The target is a helicase associated domain-containing protein from Micrococcaceae.

Target sequence: MSELLDETQDPGMSGGGRPRSRRRQWDEQLEEYVRFIREWKRIPSQRAEDPRERALHHWLQHQRASLRSGLLLADRAQKLDRNLPGWNGRFLSGGHEPSSSDHERWSNRLGQVLEHLETYGKLPVMGVSSSPEEYFLGRWISRQRYALKTGSLHPNRVTRLDKLVPGWRGRGM

Starting binder sequence: QELINLSEEEQEIAFKELLPEFLDYYREQEAEFLEIFDEDEISYEEALEFDKQVIRDFAKSQGIELSEKVVEKAVELLHESL

The predicted pose of the binder on its target:
Amino acid sequence: MSELLDETQDPGMSGGGRPRSRRRQWDEQLEEYVRFIREWKRIPSQRAEDPRERALHHWLQHQRASLRSGLLLADRAQKLDRNLPGWNGRFLSGGHEPSSSDHERWSNRLGQVLEHLETYGKLPVMGVSSSPEEYFLGRWISRQRYALKTGSLHPNRVTRLDKLVPGWRGRGM
Amino acid sequence: QELINLSEEEQEIAFKELLPEFLDYYREQEAEFLEIFDEDEISYEEALEFDKQVIRDFAKSQGIELSEKVVEKAVELLHESL
Repeated sequence: MSELLDETQDPGMSGGGRPRSRRRQWDEQLEEYVRFIREWKRIPSQRAEDPRERALHHWLQHQRASLRSGLLLADRAQKLDRNLPGWNGRFLSGGHEPSSSDHERWSNRLGQVLEHLETYGKLPVMGVSSSPEEYFLGRWISRQRYALKTGSLHPNRVTRLDKLVPGWRGRGM
Repeated sequence: QELINLSEEEQEIAFKELLPEFLDYYREQEAEFLEIFDEDEISYEEALEFDKQVIRDFAKSQGIELSEKVVEKAVELLHESL
């Protein structure tokens, strides 16, 4: 909301450094967000002690809200799409439909779990494995169980896991 | 925010008492992280550091500063709880 109003309030340049326009301020926020992710390998947390990190989190949430309300400028949406693929997260609140690349990643993980079952005769586990590969497969299974518990696991995925991965639903089941 | 000075044993107890709320927080943070990063592009060490940082952030939001030794134990507890 206020971003549109700010464009009328940032008119000039000064020697040695330009006064910042609303477009440049927006672009600088995007660049700072991207730098944060590249430097820290994580998203900015709303619960972080550093107020700059909390501001980055809030900034992205504001872009998502602006998109849903139809107030996000199209060139800004394009910049977000390019620099932060998946930034929109428009299905995060439930009813999420997988994209084709998401479906492909999911199927690849399922295939890796099946290979692990064939090789070792048991499901991969998290936390006690000496192998990073097994660790990530264990994390993946844990996320499927959580998605089932919360009702967010797509029914086709439930069917595939039930058919192909005996015992995936839980601890010793 | 104000941090409570706790022994490492007290830190562990306090974190365990908050575990159900922490697990909900962790799942939200993990979901947001994976919207941006492809997990196939993340090293084991980077994934572990993500877990540690989420633990530190949550504890501080509750007024608790965890020693790194307790953070490592909390990672183990997290992995056992997932």

Every structure and every effect on binding described here comes from computation, not from experiment.

The first design makes two changes to the starting binder, Q29L and F37W, and the predicted outcome is a large decline in binding. Q29 only grazes target I43, while F37, in the loop after helix 1, rests against target I37, K41 and R42. The variant cannot be placed reliably, so its contacts are unknown. The starting binder remains the reference, the best design so far.

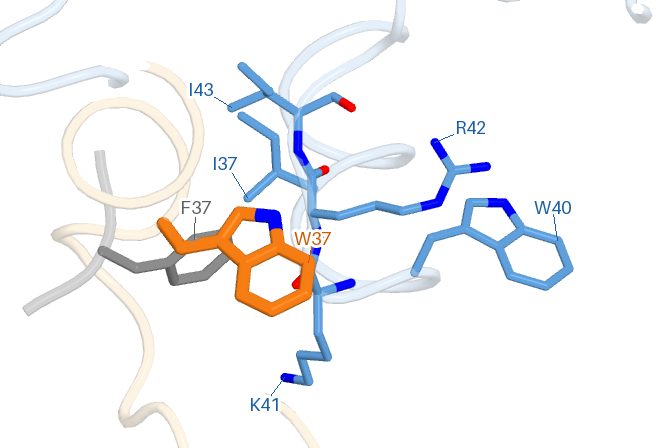
F37W laid onto the earlier pose near target I37, K41 and R42, with the old side chain gray, the new one orange and target residues blue. Each close-up shows one of several predicted models, with close polar atoms joined by dashes; the discussion ignores those that don't recur across predictions.

R27K with L82R is predicted to be strongly unfavorable. R27 hydrogen-bonds to target S142 and lies against Y146, and the terminal L82 touches target M126. Again no dependable pose emerges. An added arginine may suit this arginine-rich surface poorly, but the changes cannot be separated, and both are dropped.

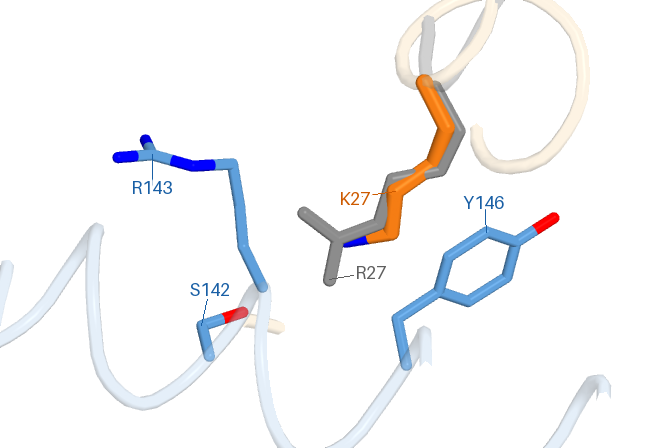
R27K laid onto the earlier pose beside target S142, R143 and Y146.

Computed against the reference, R27H with Y44I is positive for binding. H27 gives up the hydrogen bonds to target S142 but stays against Y146, and I44 in helix 2 keeps the contact with target Y135. Binder L48 also reaches Y135, and D24 pairs with target K149. Less positive charge at 27 or less bulk at 44 could explain the gain. This design becomes the reference.

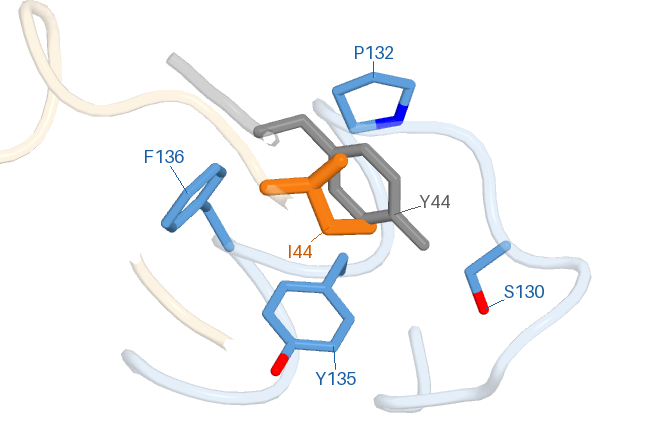
Y44I beside target P132, Y135 and F136.

The next change is D57A in helix 2, and the predicted outcome is a large improvement. The aspartate hydrogen-bonds to target S45 in the reference, whereas alanine just brushes target R42. Elsewhere, binder E28 gains a salt bridge to target R47 and I36 reaches target L84. In the starting model D57 sits near the target's acidic E53, so removing a charge that is costly to accommodate may let the binder settle better. D57A is carried forward.

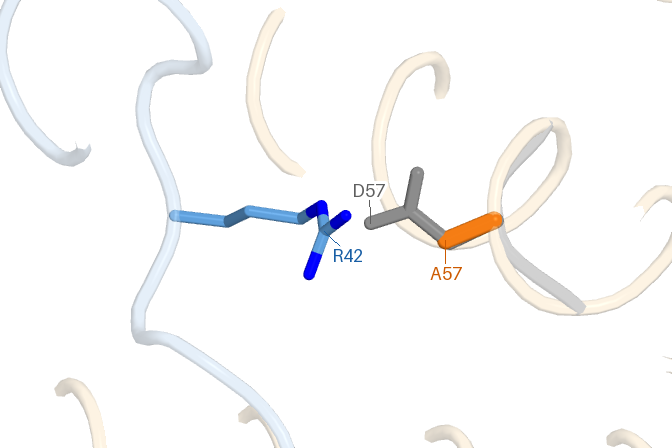
D57A near target R42, with the old binder laid onto the new pose.

At the same position, A57Y is modelled as strongly unfavorable. Tyrosine makes fuller contact with target R42, but binder V54 loses its own contact there and the E28 bridge to target R47 breaks. The ring probably holds its neighbors off the surface, which suggests that this site wants a side chain both small and uncharged. Alanine stays.

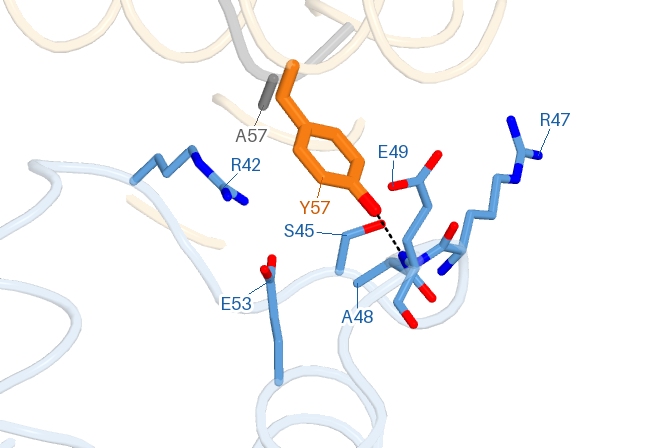
A57Y among target R42, S45, R47 and E53.

Against the reference, D24E with I44F computes as flat for binding. E24 loses the hydrogen bond to target Y146, while F44 adds target V128 to the P132 and Y135 contacts of isoleucine. The effects may cancel or may both be small. Neither change is kept.

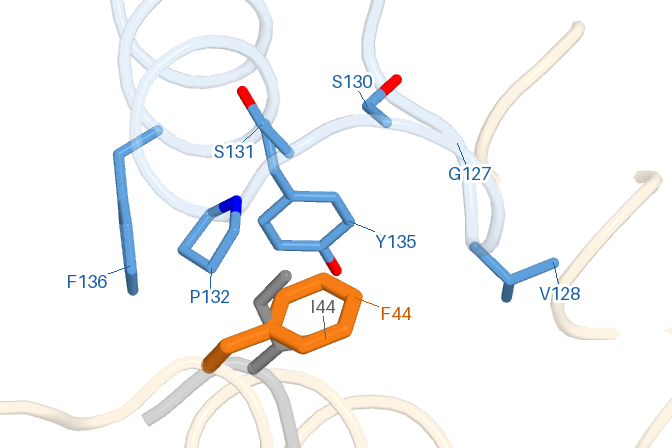
I44F beside target V128, P132 and Y135.

The binder next takes F37L and I44Y, with a large predicted decline. L37 still touches target I37, and Y44 adds a hydrogen bond to the backbone of target V128, but binder E35 loses its bridge to target R64 and E39 leaves target F136. Because a ring at 44 appears tolerable in the previous design, suspicion falls on F37L, though the tyrosine may contribute. The reference stands.

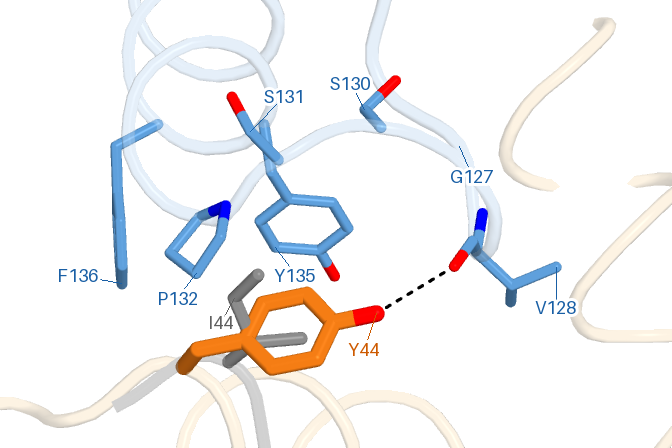
I44Y beside target V128, P132 and Y135.

I36L alone is predicted to be unfavorable. At the end of helix 1, isoleucine lies against target L84 and G86, and its backbone hydrogen-bonds to target R90. Leucine turns to target I43 and W87 instead, and binder F33 loses target R42. Both residues are hydrophobic and equal in size, so the difference probably comes from branching. Isoleucine stays.

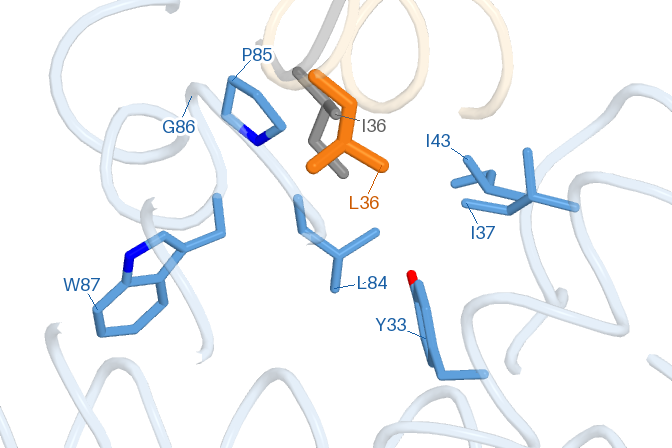
I36L among target I43, L84, G86 and W87.

F33H with E35K computes as negative for binding. F33 rests on target R42, whereas histidine only skims target I43. E35 forms a salt bridge with target R64, and lysine puts a like charge there instead. Binder E32 picks up R64, which may soften the loss. Either change could be responsible, and both are dropped.

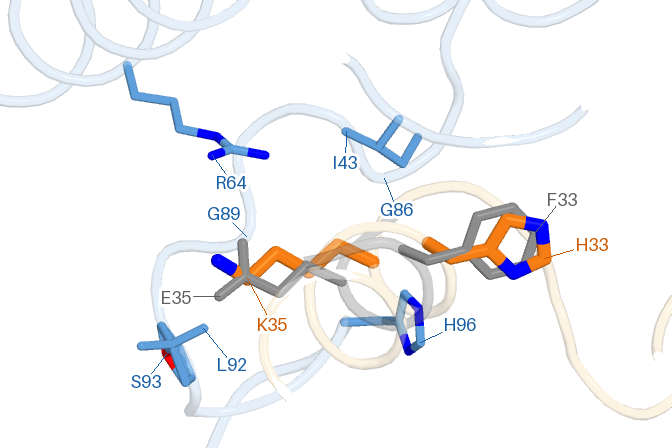
E35K and F33H near target I43, R64 and G89.

The changes Q29R and D40M bring a large predicted decline. R29 loses the glutamine's hydrogen bond to target S45 and finds no stable partner. M40 lies against target R109 and F136 but cannot replace the aspartate's salt bridges to R105 and R109, and the pose shifts. Both changes make the binder more positive against a basic surface, a plausible reason for the result. Neither is kept.

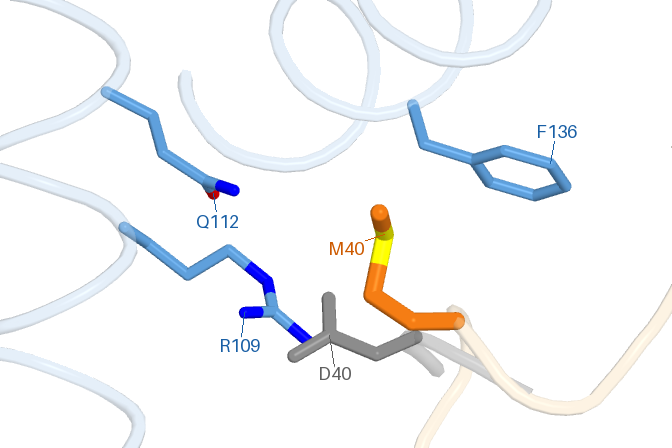
D40M near target R109 and F136, with the old binder laid onto the new pose.

F22A with K60R is modelled as favorable. Position 22 has no stable target contact before or after, and both lysine and arginine at 60 merely graze target E49. Elsewhere, binder D24 regains target K149, H27 reaches target S142 and E30 lies against target R139, while D51 loses its bridge to R139. The changed residues' own contacts do not explain the gain. This design becomes the reference.

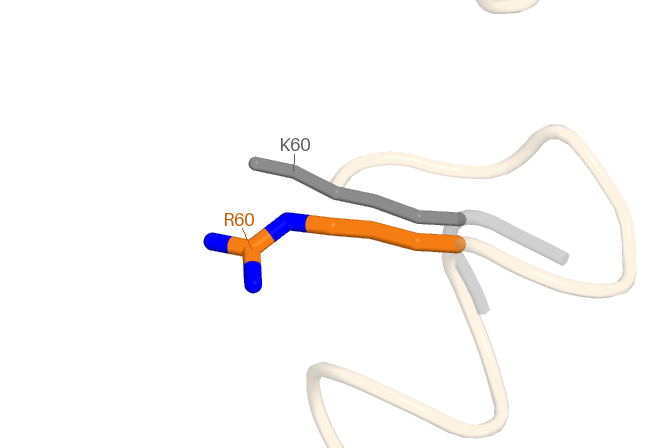
K60R, with no target residue close enough to be drawn.

Compared with this reference, D38L with L48F computes as strongly negative. L38 forfeits the salt bridge to target R105, and binder D40 loses R105 too. F48 touches target Y135 as leucine does, although binder A47 loses that contact. A weakened acidic loop is the likelier cause, but crowding at Y135 is also possible. Both changes are dropped.

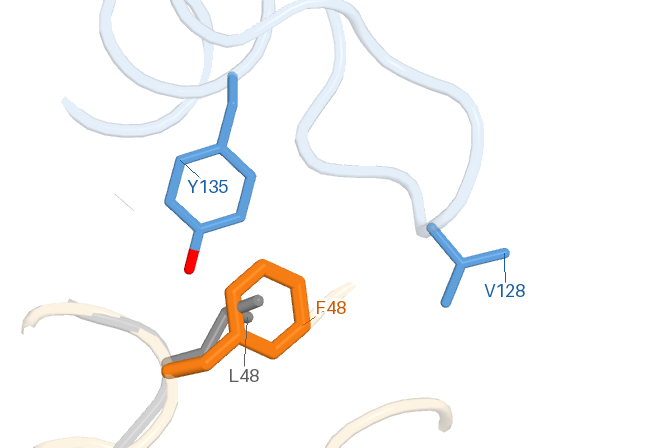
L48F beside target V128 and Y135.

The next design combines I36L with D51N, and predicted binding is essentially unchanged. L36 trades target L84 and G86 for L60 and W87, while N51 preserves the hydrogen bond to target Y135, suggesting that charge at 51 is dispensable. The earlier cost of I36L does not show, either because D51N offsets it or because the reference differs. Neither change is adopted.

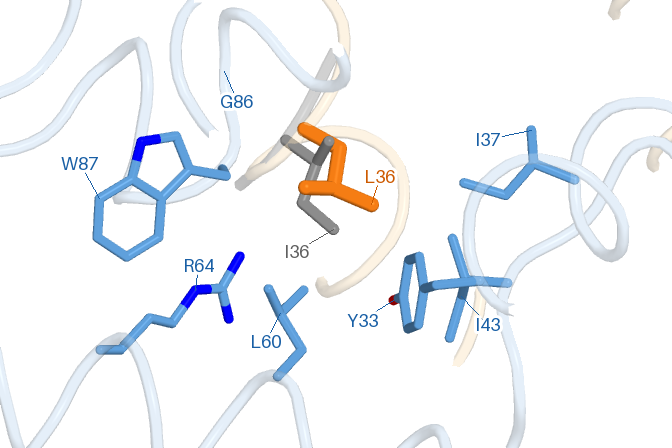
I36L among target L60, G86 and W87.

E28N alone is predicted to be strongly unfavorable. The salt bridge to target R47 gives way to glancing contact with R47 and Y146. Farther off, binder E35 loses target R64 and E39 loses target R109. The shorter, neutral side chain seems to remove an anchor that helps position the whole helix. Glutamate stays.

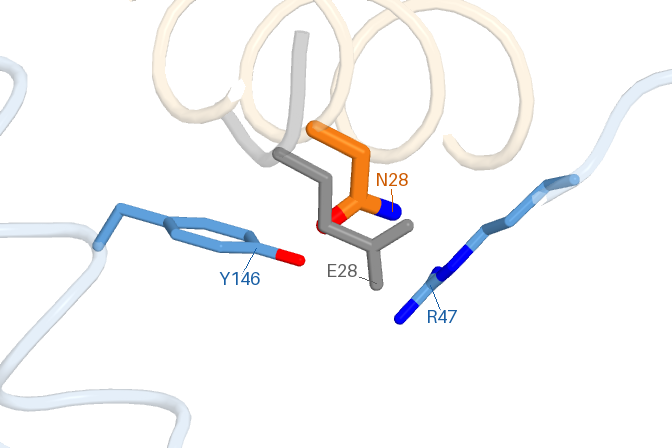
E28N near target R47 and Y146.

Q1E with F37H computes as strongly negative for binding. Position 1 makes no lasting contact in either form. The more polar H37 loses the hydrophobic contact with target I37, and binder Y25 and E28 both come away from target R47. This points toward F37H without isolating it. The reference stands.

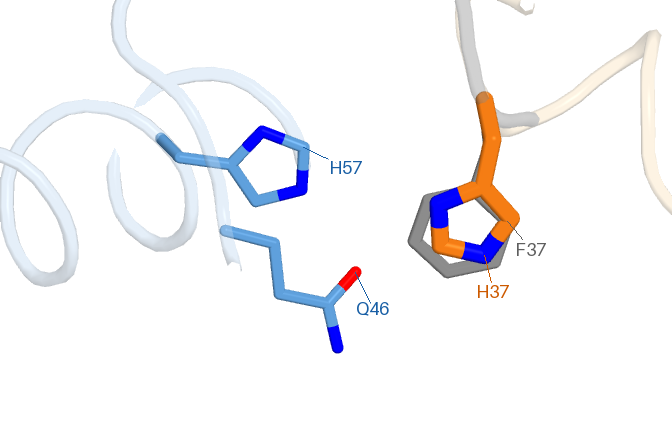
F37H near target Q46 and H57, with the old binder laid onto the new pose.

A single change, E39K, gives a large predicted decline. The glutamate bridges target R109 and R143 and lies against F136. Lysine holds none of these contacts, and neighboring binder D38 loses target R105. Repulsion from the cluster of arginines is the natural explanation, and E39 stays.

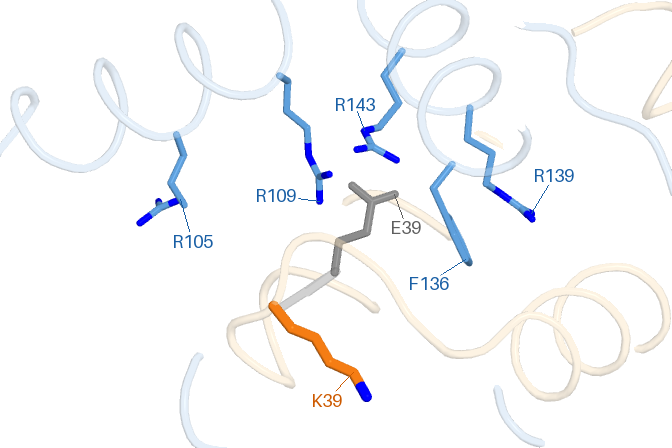
E39K beside target R105, R109, F136, R139 and R143.

Q1P has no clear predicted effect. Proline touches target E49, where glutamine has no steady partner, and binder Q29 loses its hydrogen bond to target S45. The terminus appears to matter little, which strengthens the case against F37H. The change is not kept.

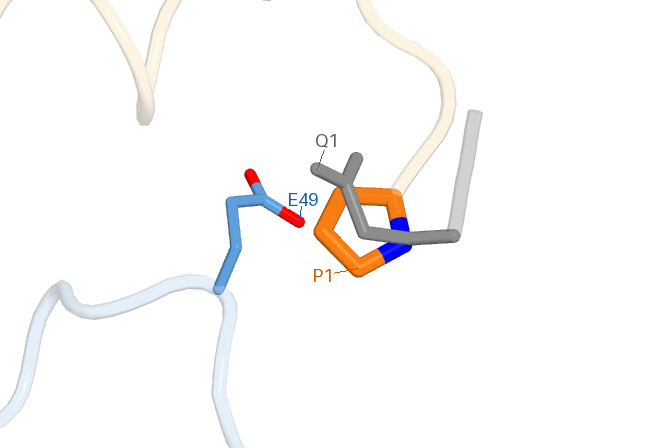
Q1P beside target E49.

E30V with F33Y computes as flat against the reference. V30 loses the salt bridges to target R139 and R143 yet still rests against both, while Y33 leaves target R42 and skims K41 and I43. Unless the changes compensate for each other, covering these arginines may matter more at 30 than pairing with their charge. Neither change is adopted.

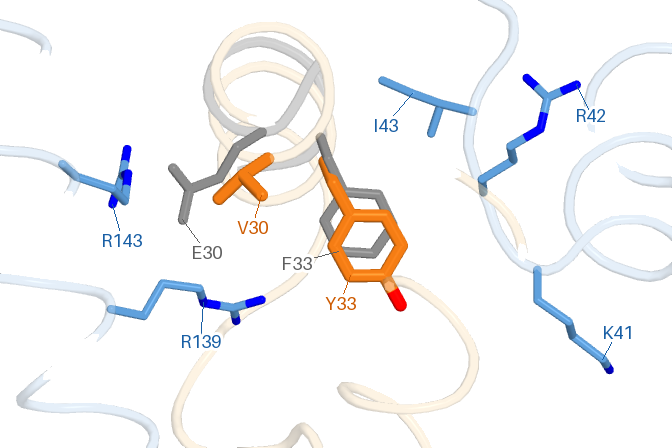
E30V and F33Y near target K41, R42, I43, R139 and R143.

The best design overall carries F22A, R27H, Y44I, D57A and K60R. It is predicted to bind far better than the starting binder, with a confidently modelled interface.

Final binder sequence: QELINLSEEEQEIAFKELLPEALDYYHEQEAEFLEIFDEDEISIEEALEFDKQVIRAFARSQGIELSEKVVEKAVELLHESL

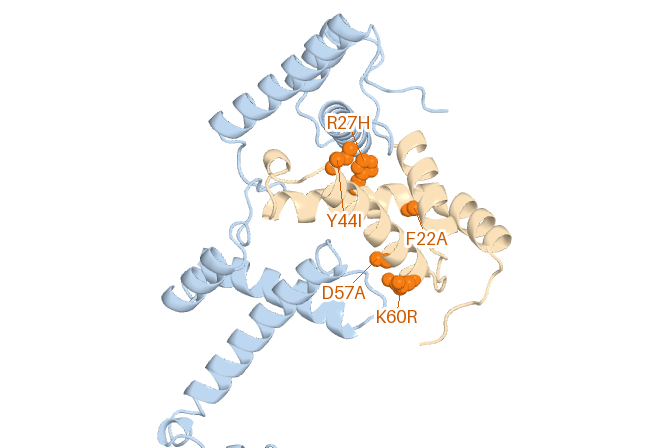
The whole final complex, with the target pale blue, the binder pale orange and side chains that differ from the start as orange spheres.

The predictions favor a binder that meets this target's arginines with well-placed acids. The clearest cases are E28 against target R47 and E39 against target R109 and R143. Paired changes also support D38 and D40 near target R105, and E35 at target R64. The charges at binder positions 30 and 51 look less important.

Hydrophobic shape matters alongside charge. The models favor phenylalanine at 37 against target I37, since every replacement tried comes with a large decline, though always with a second change. Isoleucine is the safer choice at 36, against target L84 and G86. I44, A47 and L48 cover target Y135, with apparent room for phenylalanine at 44, and H27 lies against target Y146. Position 57, beside target R42, does best small and neutral, and alanine there gives the clearest predicted gain.

The changes to avoid are those that neutralize or reverse the key acids, replace F37, or put aspartate or a bulky ring at 57. An extra contact at one residue is a poor guide when its neighbors lose theirs.